Designing a minibinder for a bacterial SET domain-containing protein

Target, a bacterial SET domain-containing protein: MKKANIQPFFIIRSSSHGLGVFAIKDIKKGHVLFKMTGLIKEAPTRTSVQVGKHKHIEDRLAGFVNHSCHPTARIAKRAKSLISLRDVHKGDEVTFNYNKNEDKLAAPFKCDCCNKTICGRRNRRRQ

Starting binder: MSVRERSLRRLREVLRRLNREKGLGLSEEQIERAAQLAYDEIAEWAKEMAAQPNPNFIIEGSEPTPEGFIELGTIQWARDLDRFIEIVLAQD

Here is the predicted structure of the unmutated complex.
């Protein structure tokens, strides 16, 4: 056996916000969804995920994971992994809260669900 | 039509729409330069993505090749073309 037949757990597909990452198998709460790999950059890009101070990883899957104010996952920064915050069922979207994880986003936007500006933790508005 | 040609066509379409909506007054030559800058960044990113292992996911309607990632990147970069417009305006 050259290597195990690994069935995929996730699919990148169209969503109302462009593209998104969706589970195609059930995953229990508190489990590693996937580990991020790829180059680490010192500044955020539109596709990066922050994994430390001035450390932003360009992972081929995580770059398509969308924001949610009520996310299915969180980033475990030392492990460079997404961890489920609740049971993730087949068809559920994988999301994390960008405002909790990112110090600053390269491409801020307004969240449709709560109308908050999603720009990272450093929301230093003067009002 | 090649993936490059499809990508550039989509990027030009979005740039023309932004030009009208924001009243930017961009020429067609400026739109072409902005599209080319965006495409070059997408293509370089796509090479990096396609070079990584792909153990746990599939792409609906595409493959994890440079071409497939160019298609995905075109969708993603089309949502944030203002940066390329700013670069072109600064050149002129």
């Amino acid at each position: 056996m050259k290597k195990a037949n690994i069935q995929p757990f996730f699919i990148i597909r169209s969503s109302s916000h462009g593209l998104g990452v969706f589970a195609i198998k059930d995953i229990k709460k508190g489990h590693v969804l996937f580990k991020m790999t790829g180059l680490i950059k010192e500044a955020p890009t539109r596709t990066s995920v922050q994994v430390g101070k001035h450390k932003h990883i360009e992972d081929r899957l995580a770059g398509f994971v969308n924001h949610s104010c009520h996310p299915t996952a969180r980033i475990a920064k030392r492990a460079k992994s997404l961890i489920s915050l609740r049971d993730v069922h087949k068809g559920d979207e994988v999301t994390f809260n960008y405002n909790k994880n990112e110090d600053k986003l390269a491409a801020p936007f307004k969240c449709d669900c709560c109308n908050k500006t999603i720009c990272g933790r450093r929301n230093r508005r003067r009002q | 039509m090649s993936v490059r040609e499809r990508s550039l066509r989509r990027l030009r379409e979005v740039l023309r729409r932004l030009n009208r909506e924001k009243g930017l007054g961009l020429s067609e030559e400026q739109i072409e330069r902005a599209a080319q800058l965006a495409y070059d960044e997408i293509a370089e990113w796509a090479k990096e993505m396609a070079a990584q292992p792909n153990p746990n996911f599939i792409i609906e309607g595409s493959e994890p090749t440079p071409e497939g990632f160019i298609e995905l990147g075109t969708i993603q970069w089309a949502r944030d073309l203002d940066r390329f417009i700013e670069i072109v305006l600064a050149q002129d």

All structures and binding outcomes here come from computation, and none is measured.

Trial 1. What does M49Q, in the binder's second helix, do to the starting design? Prediction: The edit is expected to reduce affinity. M49 lies against target E58 and R60. Glutamine keeps the packing and backbone hydrogen bond with R60 but loses E58, suggesting that a polar amide fits this surface less well than flexible, nonpolar methionine. A new salt bridge from binder D80 to target R46 does not compensate.

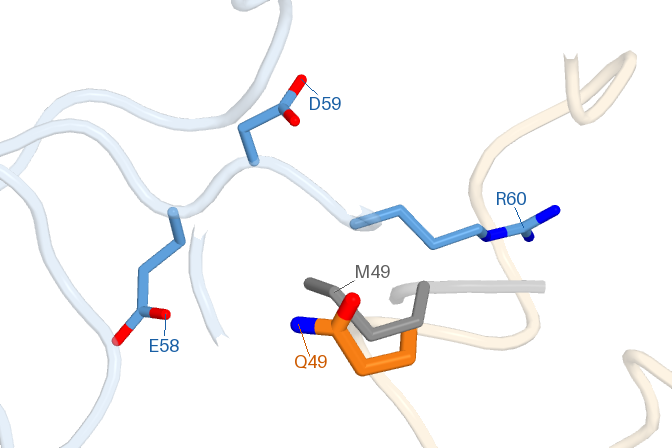
M49Q beside target E58, D59 and R60, with the old side chain gray, the new one orange and target residues blue. The close-ups each come from a single predicted structure, whose polar contacts are dashed; the description keeps to bonds found in a majority of the models.

Trial 2. How does M49H compare with the starting design? Prediction: Histidine is predicted to weaken binding. Like glutamine, it holds on to target R60 and loses E58, and binder W77 also comes away from target T47. A short, rigid ring probably cannot cover the same surface as methionine, so M49 stays.

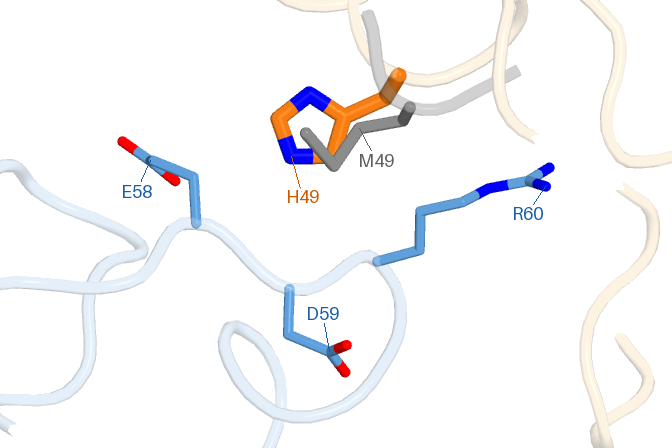
M49H with target E58, D59 and R60.

Trial 3. What follows from I75S, in the binder's third helix? Prediction: This edit is expected to reduce affinity. I75 rests on target G18 and L19, whereas serine makes no lasting contact. Removing hydrophobic cover from that patch is the likely cost, even though binder D80 gains a salt bridge to target R46.

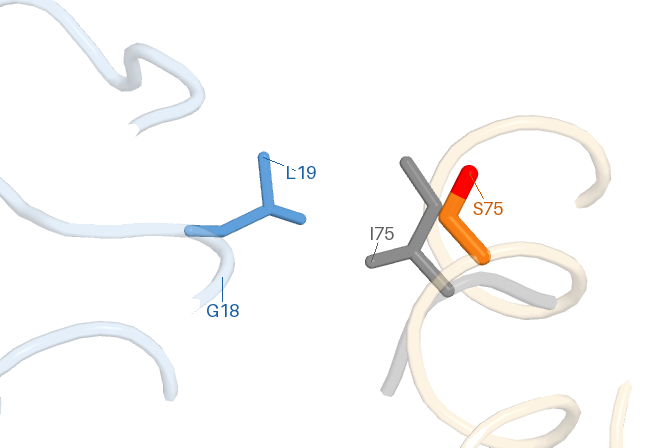
I75S with target G18 and L19.

Trial 4. How does I59L, in the binder's strand, affect binding? Prediction: The swap is predicted to weaken binding. Isoleucine only grazes target I12, while leucine packs against it. Binder Q76 also gains a hydrogen bond to the target's L19 backbone, and binder D80 meets target R46. These gains do not explain the outcome, though isoleucine's greater preference for strands might.

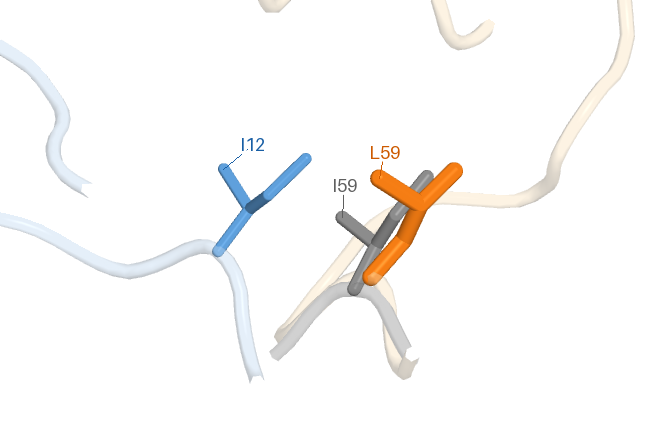
I59L with target I12.

Trial 5. What is the effect of A50E, in the binder's second helix? Prediction: Glutamate is expected to reduce affinity sharply. A50 makes only glancing contact with target R60. An acid might seem a natural partner for that arginine, but the edited binder has no reliable modelled placement, so its contacts cannot reveal the cause.

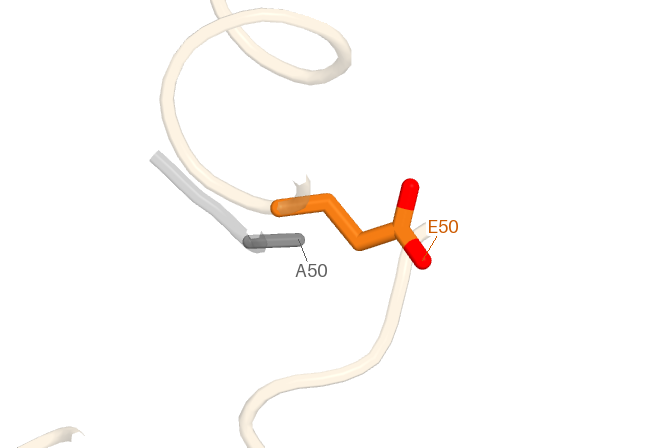
A50E, with no target residue near enough to be drawn.

Trial 6. What happens with N54T, in the loop before the binder's strand? Prediction: Threonine is predicted to weaken binding. Both residues merely brush target R60, so the contacts offer no explanation. Asparagine may accommodate the loop's backbone shape more readily than branched threonine does.

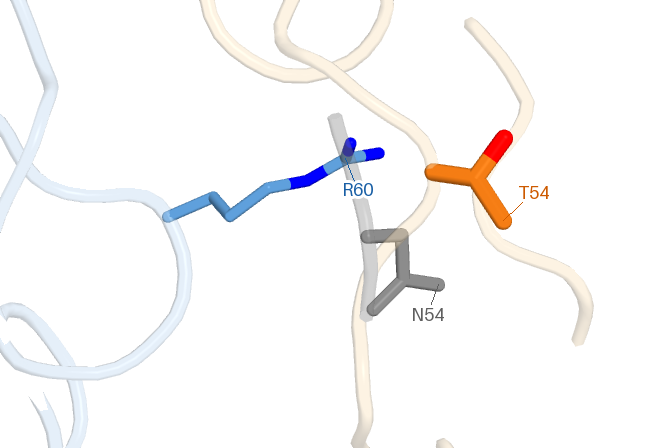
N54T with target R60.

Trial 7. How does the design respond to L72F, in the binder's third helix? Prediction: A large reduction in affinity is expected. L72 sits against a hydrophobic patch formed by target I12, L19 and F64. Phenylalanine matches that chemistry, yet the complex can no longer be modelled with confidence. The ring may be too bulky for the space.

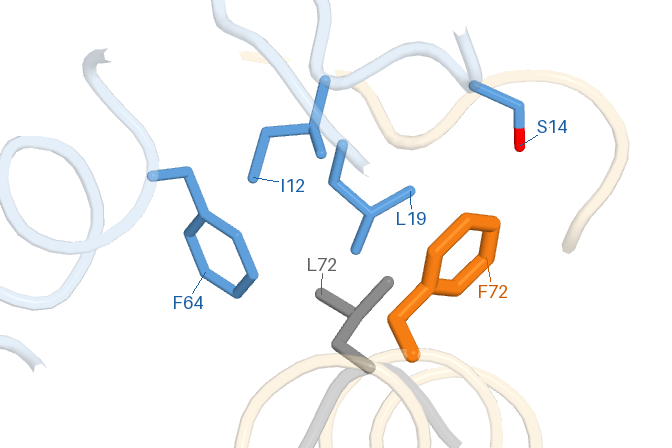
L72F with target I12, S14, L19 and F64.

Trial 8. What does Q52D, just past the binder's second helix, do? Prediction: Aspartate is predicted to weaken binding. Q52 hydrogen-bonds to the target's E58 backbone and has a backbone hydrogen bond with R60. Aspartate retains only the packing against R60, probably because it is shorter and lacks a side-chain donor. Binder W45, E48 and M49 also lose their contacts with target T47, K41 and E58, respectively.

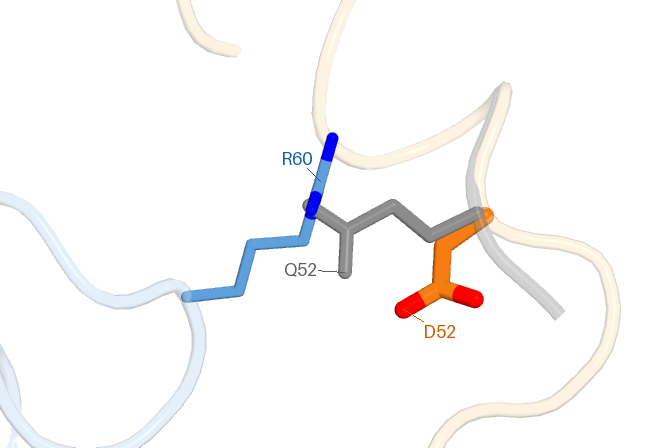
Q52D with target R60, the old binder laid onto the new pose.

Trial 9. What comes of A50Y in the binder's second helix? Prediction: Tyrosine is expected to reduce affinity. It makes hardly more contact with target R60 than alanine, and binder D80 gains a salt bridge to target R46, so the contacts leave the result unexplained. Taken with A50E, it suggests that this position suits a small residue. The starting design remains the best design so far.

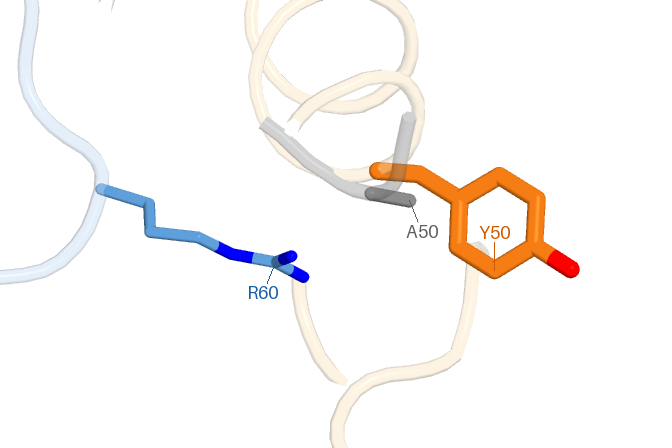
A50Y with target R60.

Trial 10. How does P53S, in the binder's loop, change the picture? Prediction: Serine is predicted to strengthen binding. The position gives up its backbone hydrogen bond with target R60, but its neighbors gain: binder N54 forms a backbone hydrogen bond with target T37, and binder P55 settles against target F34 and D59. Removing proline's constraint plausibly lets the loop fit better. P53S is carried forward.

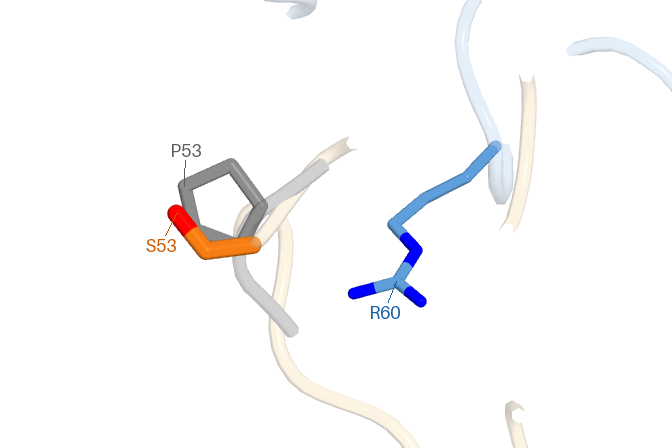
P53S with target R60.

Trial 11. With S53 in place, what does N54M do in the binder's loop? Prediction: Methionine is expected to reduce affinity greatly relative to the best design so far. The backbone hydrogen bond with target T37 disappears, M54 just skims target R60, and binder P55 lifts off target F34, D59 and L61. As with N54T, the result suggests that asparagine helps set the loop's shape.

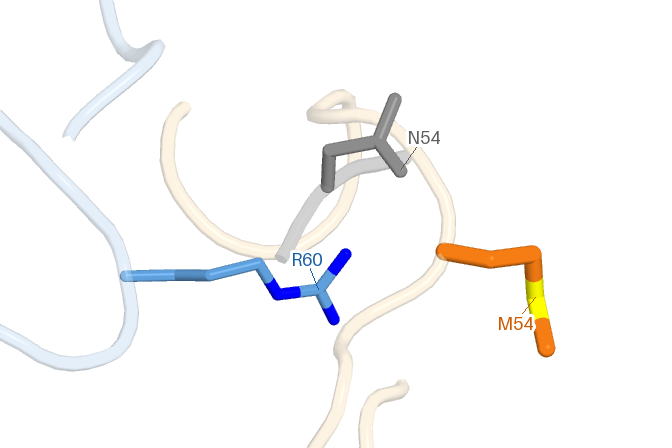
N54M with target R60, the old binder laid onto the new pose.

Trial 12. What does L72A, in the binder's third helix, do to the best design so far? Prediction: Alanine is expected to enhance affinity. It keeps the contact with target F64 while giving up I12 and L19, so added contact cannot be the reason. Together with L72F, this points to a tight space where a smaller side chain may let the helix sit more comfortably. L72A joins P53S.

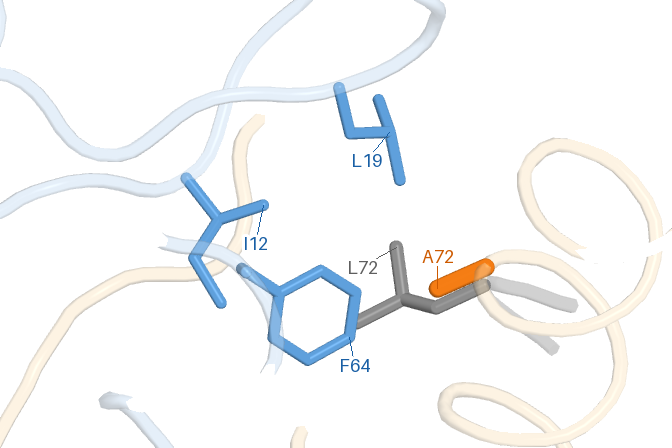
L72A with target I12, L19 and F64.

Trial 13. How does P55K, in the binder's loop, fare in the design carrying P53S and L72A? Prediction: The edit is predicted to strengthen binding. P55 lies against target F34, D59, R60 and L61, while lysine only brushes P8 and R60. Binder N54, however, leaves target T37 and engages R60 through packing and both backbone and side-chain hydrogen bonds. The benefit thus seems to come from loop rearrangement, since the lysine forms no salt bridge. P55K is kept too.

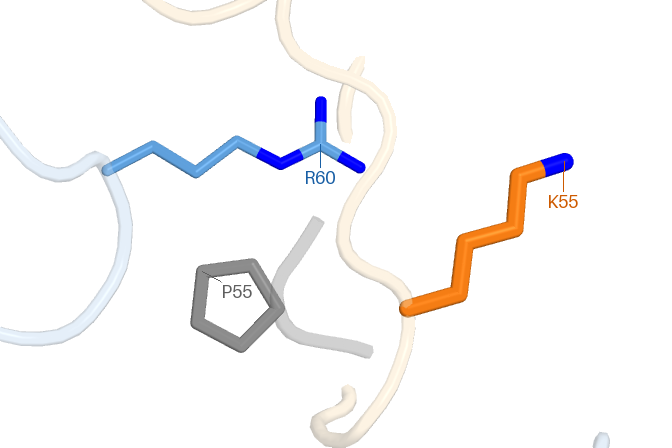
P55K with target R60, the old binder laid onto the new pose.

Trial 14. What is the result of F57W, in the binder's strand? Prediction: Binding is predicted to weaken substantially against the best design so far. Tryptophan occupies the same site as phenylalanine, among target F10, I12, R60 and L61. Binder N54 loses its packing and backbone hydrogen bond with R60, while binder S53 and P64 gain backbone hydrogen bonds to it. The larger ring may disturb the arrangement around this arginine.

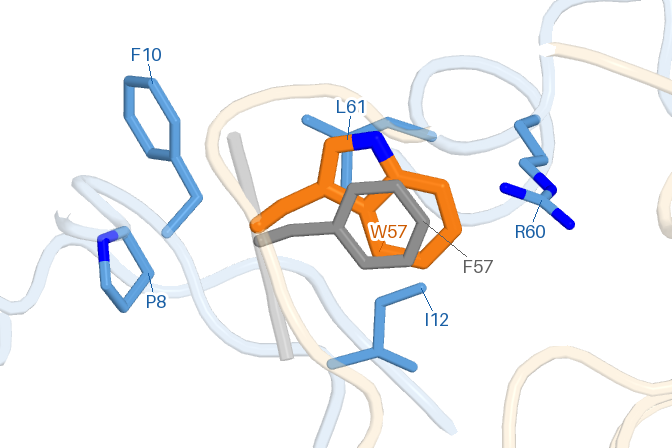
F57W with target P8, F10, I12, R60 and L61.

Trial 15. And what of F57Y at the same binder position? Prediction: Tyrosine is expected to reduce affinity markedly. It preserves phenylalanine's packing and adds a hydrogen bond to target R60, which binder K55 now also contacts. Yet binder N54 loses its hydrogen bonds and packing with R60. Both replacements of F57 disrupt that pairing, suggesting that the site has little tolerance for a larger, more polar ring.

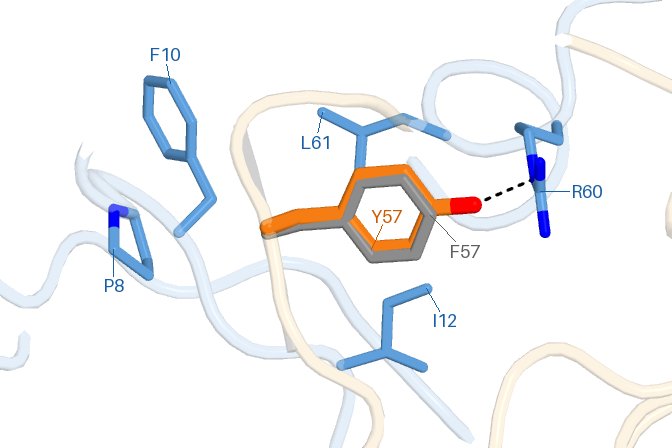
F57Y with target P8, F10, I12, R60 and L61.

Trial 16. How does E48F, in the binder's second helix, affect the best design so far? Prediction: The edit is predicted to weaken binding considerably. Phenylalanine trades the salt bridge with target K41 for packing against target L39 and E58. Binder N54 also stops packing against target R60, and binder Q76 loses its backbone hydrogen bond with target R46. Charge pairing appears more valuable here than hydrophobic bulk, and E48 stays.

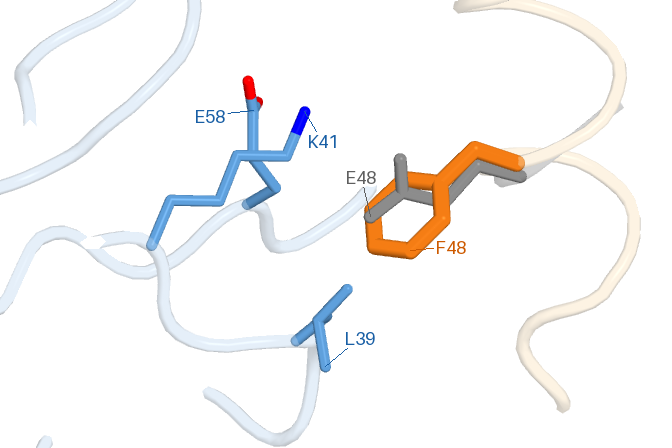
E48F with target L39, K41 and E58.

The best design overall comes from trial 13 and carries P53S, P55K and L72A. It has a confidently modelled interface and is predicted to bind far more strongly than the starting design.

Final binder: MSVRERSLRRLREVLRRLNREKGLGLSEEQIERAAQLAYDEIAEWAKEMAAQSNKNFIIEGSEPTPEGFIEAGTIQWARDLDRFIEIVLAQD

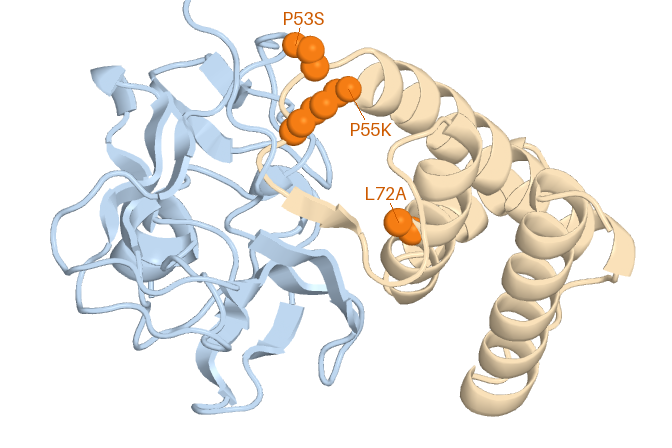
The whole final complex, with the target pale blue, the binder pale orange and side chains that differ from the start shown as orange spheres.

What does this target want from a binder? The predictions favor a binder strand that pairs, through the backbones of N56, I58 and E60, with target residues 9 to 12, and that places phenylalanine at 57 among target F10, I12, R60 and L61. Target R60 is a hub, best served by methionine at binder 49, glutamine at 52 and asparagine at 54, in a loop with serine and lysine replacing the prolines at 53 and 55. Target K41 favors an acid at binder 48, and target G18 and L19 favor hydrophobic isoleucine at 75. Alanine suits binder 50 and 72, and isoleucine suits 59. Binder W45, F69, Q76, W77 and R79 also contribute contacts, as does the salt bridge from binder E60 to target R13, but no trial edits them.

The predictions disfavor extra bulk at binder 50, 57 and 72, polar replacements at 49 and 75, aspartate at 52, and phenylalanine at 48. An added contact is not enough by itself, especially when it displaces the hydrogen bonds around target R60.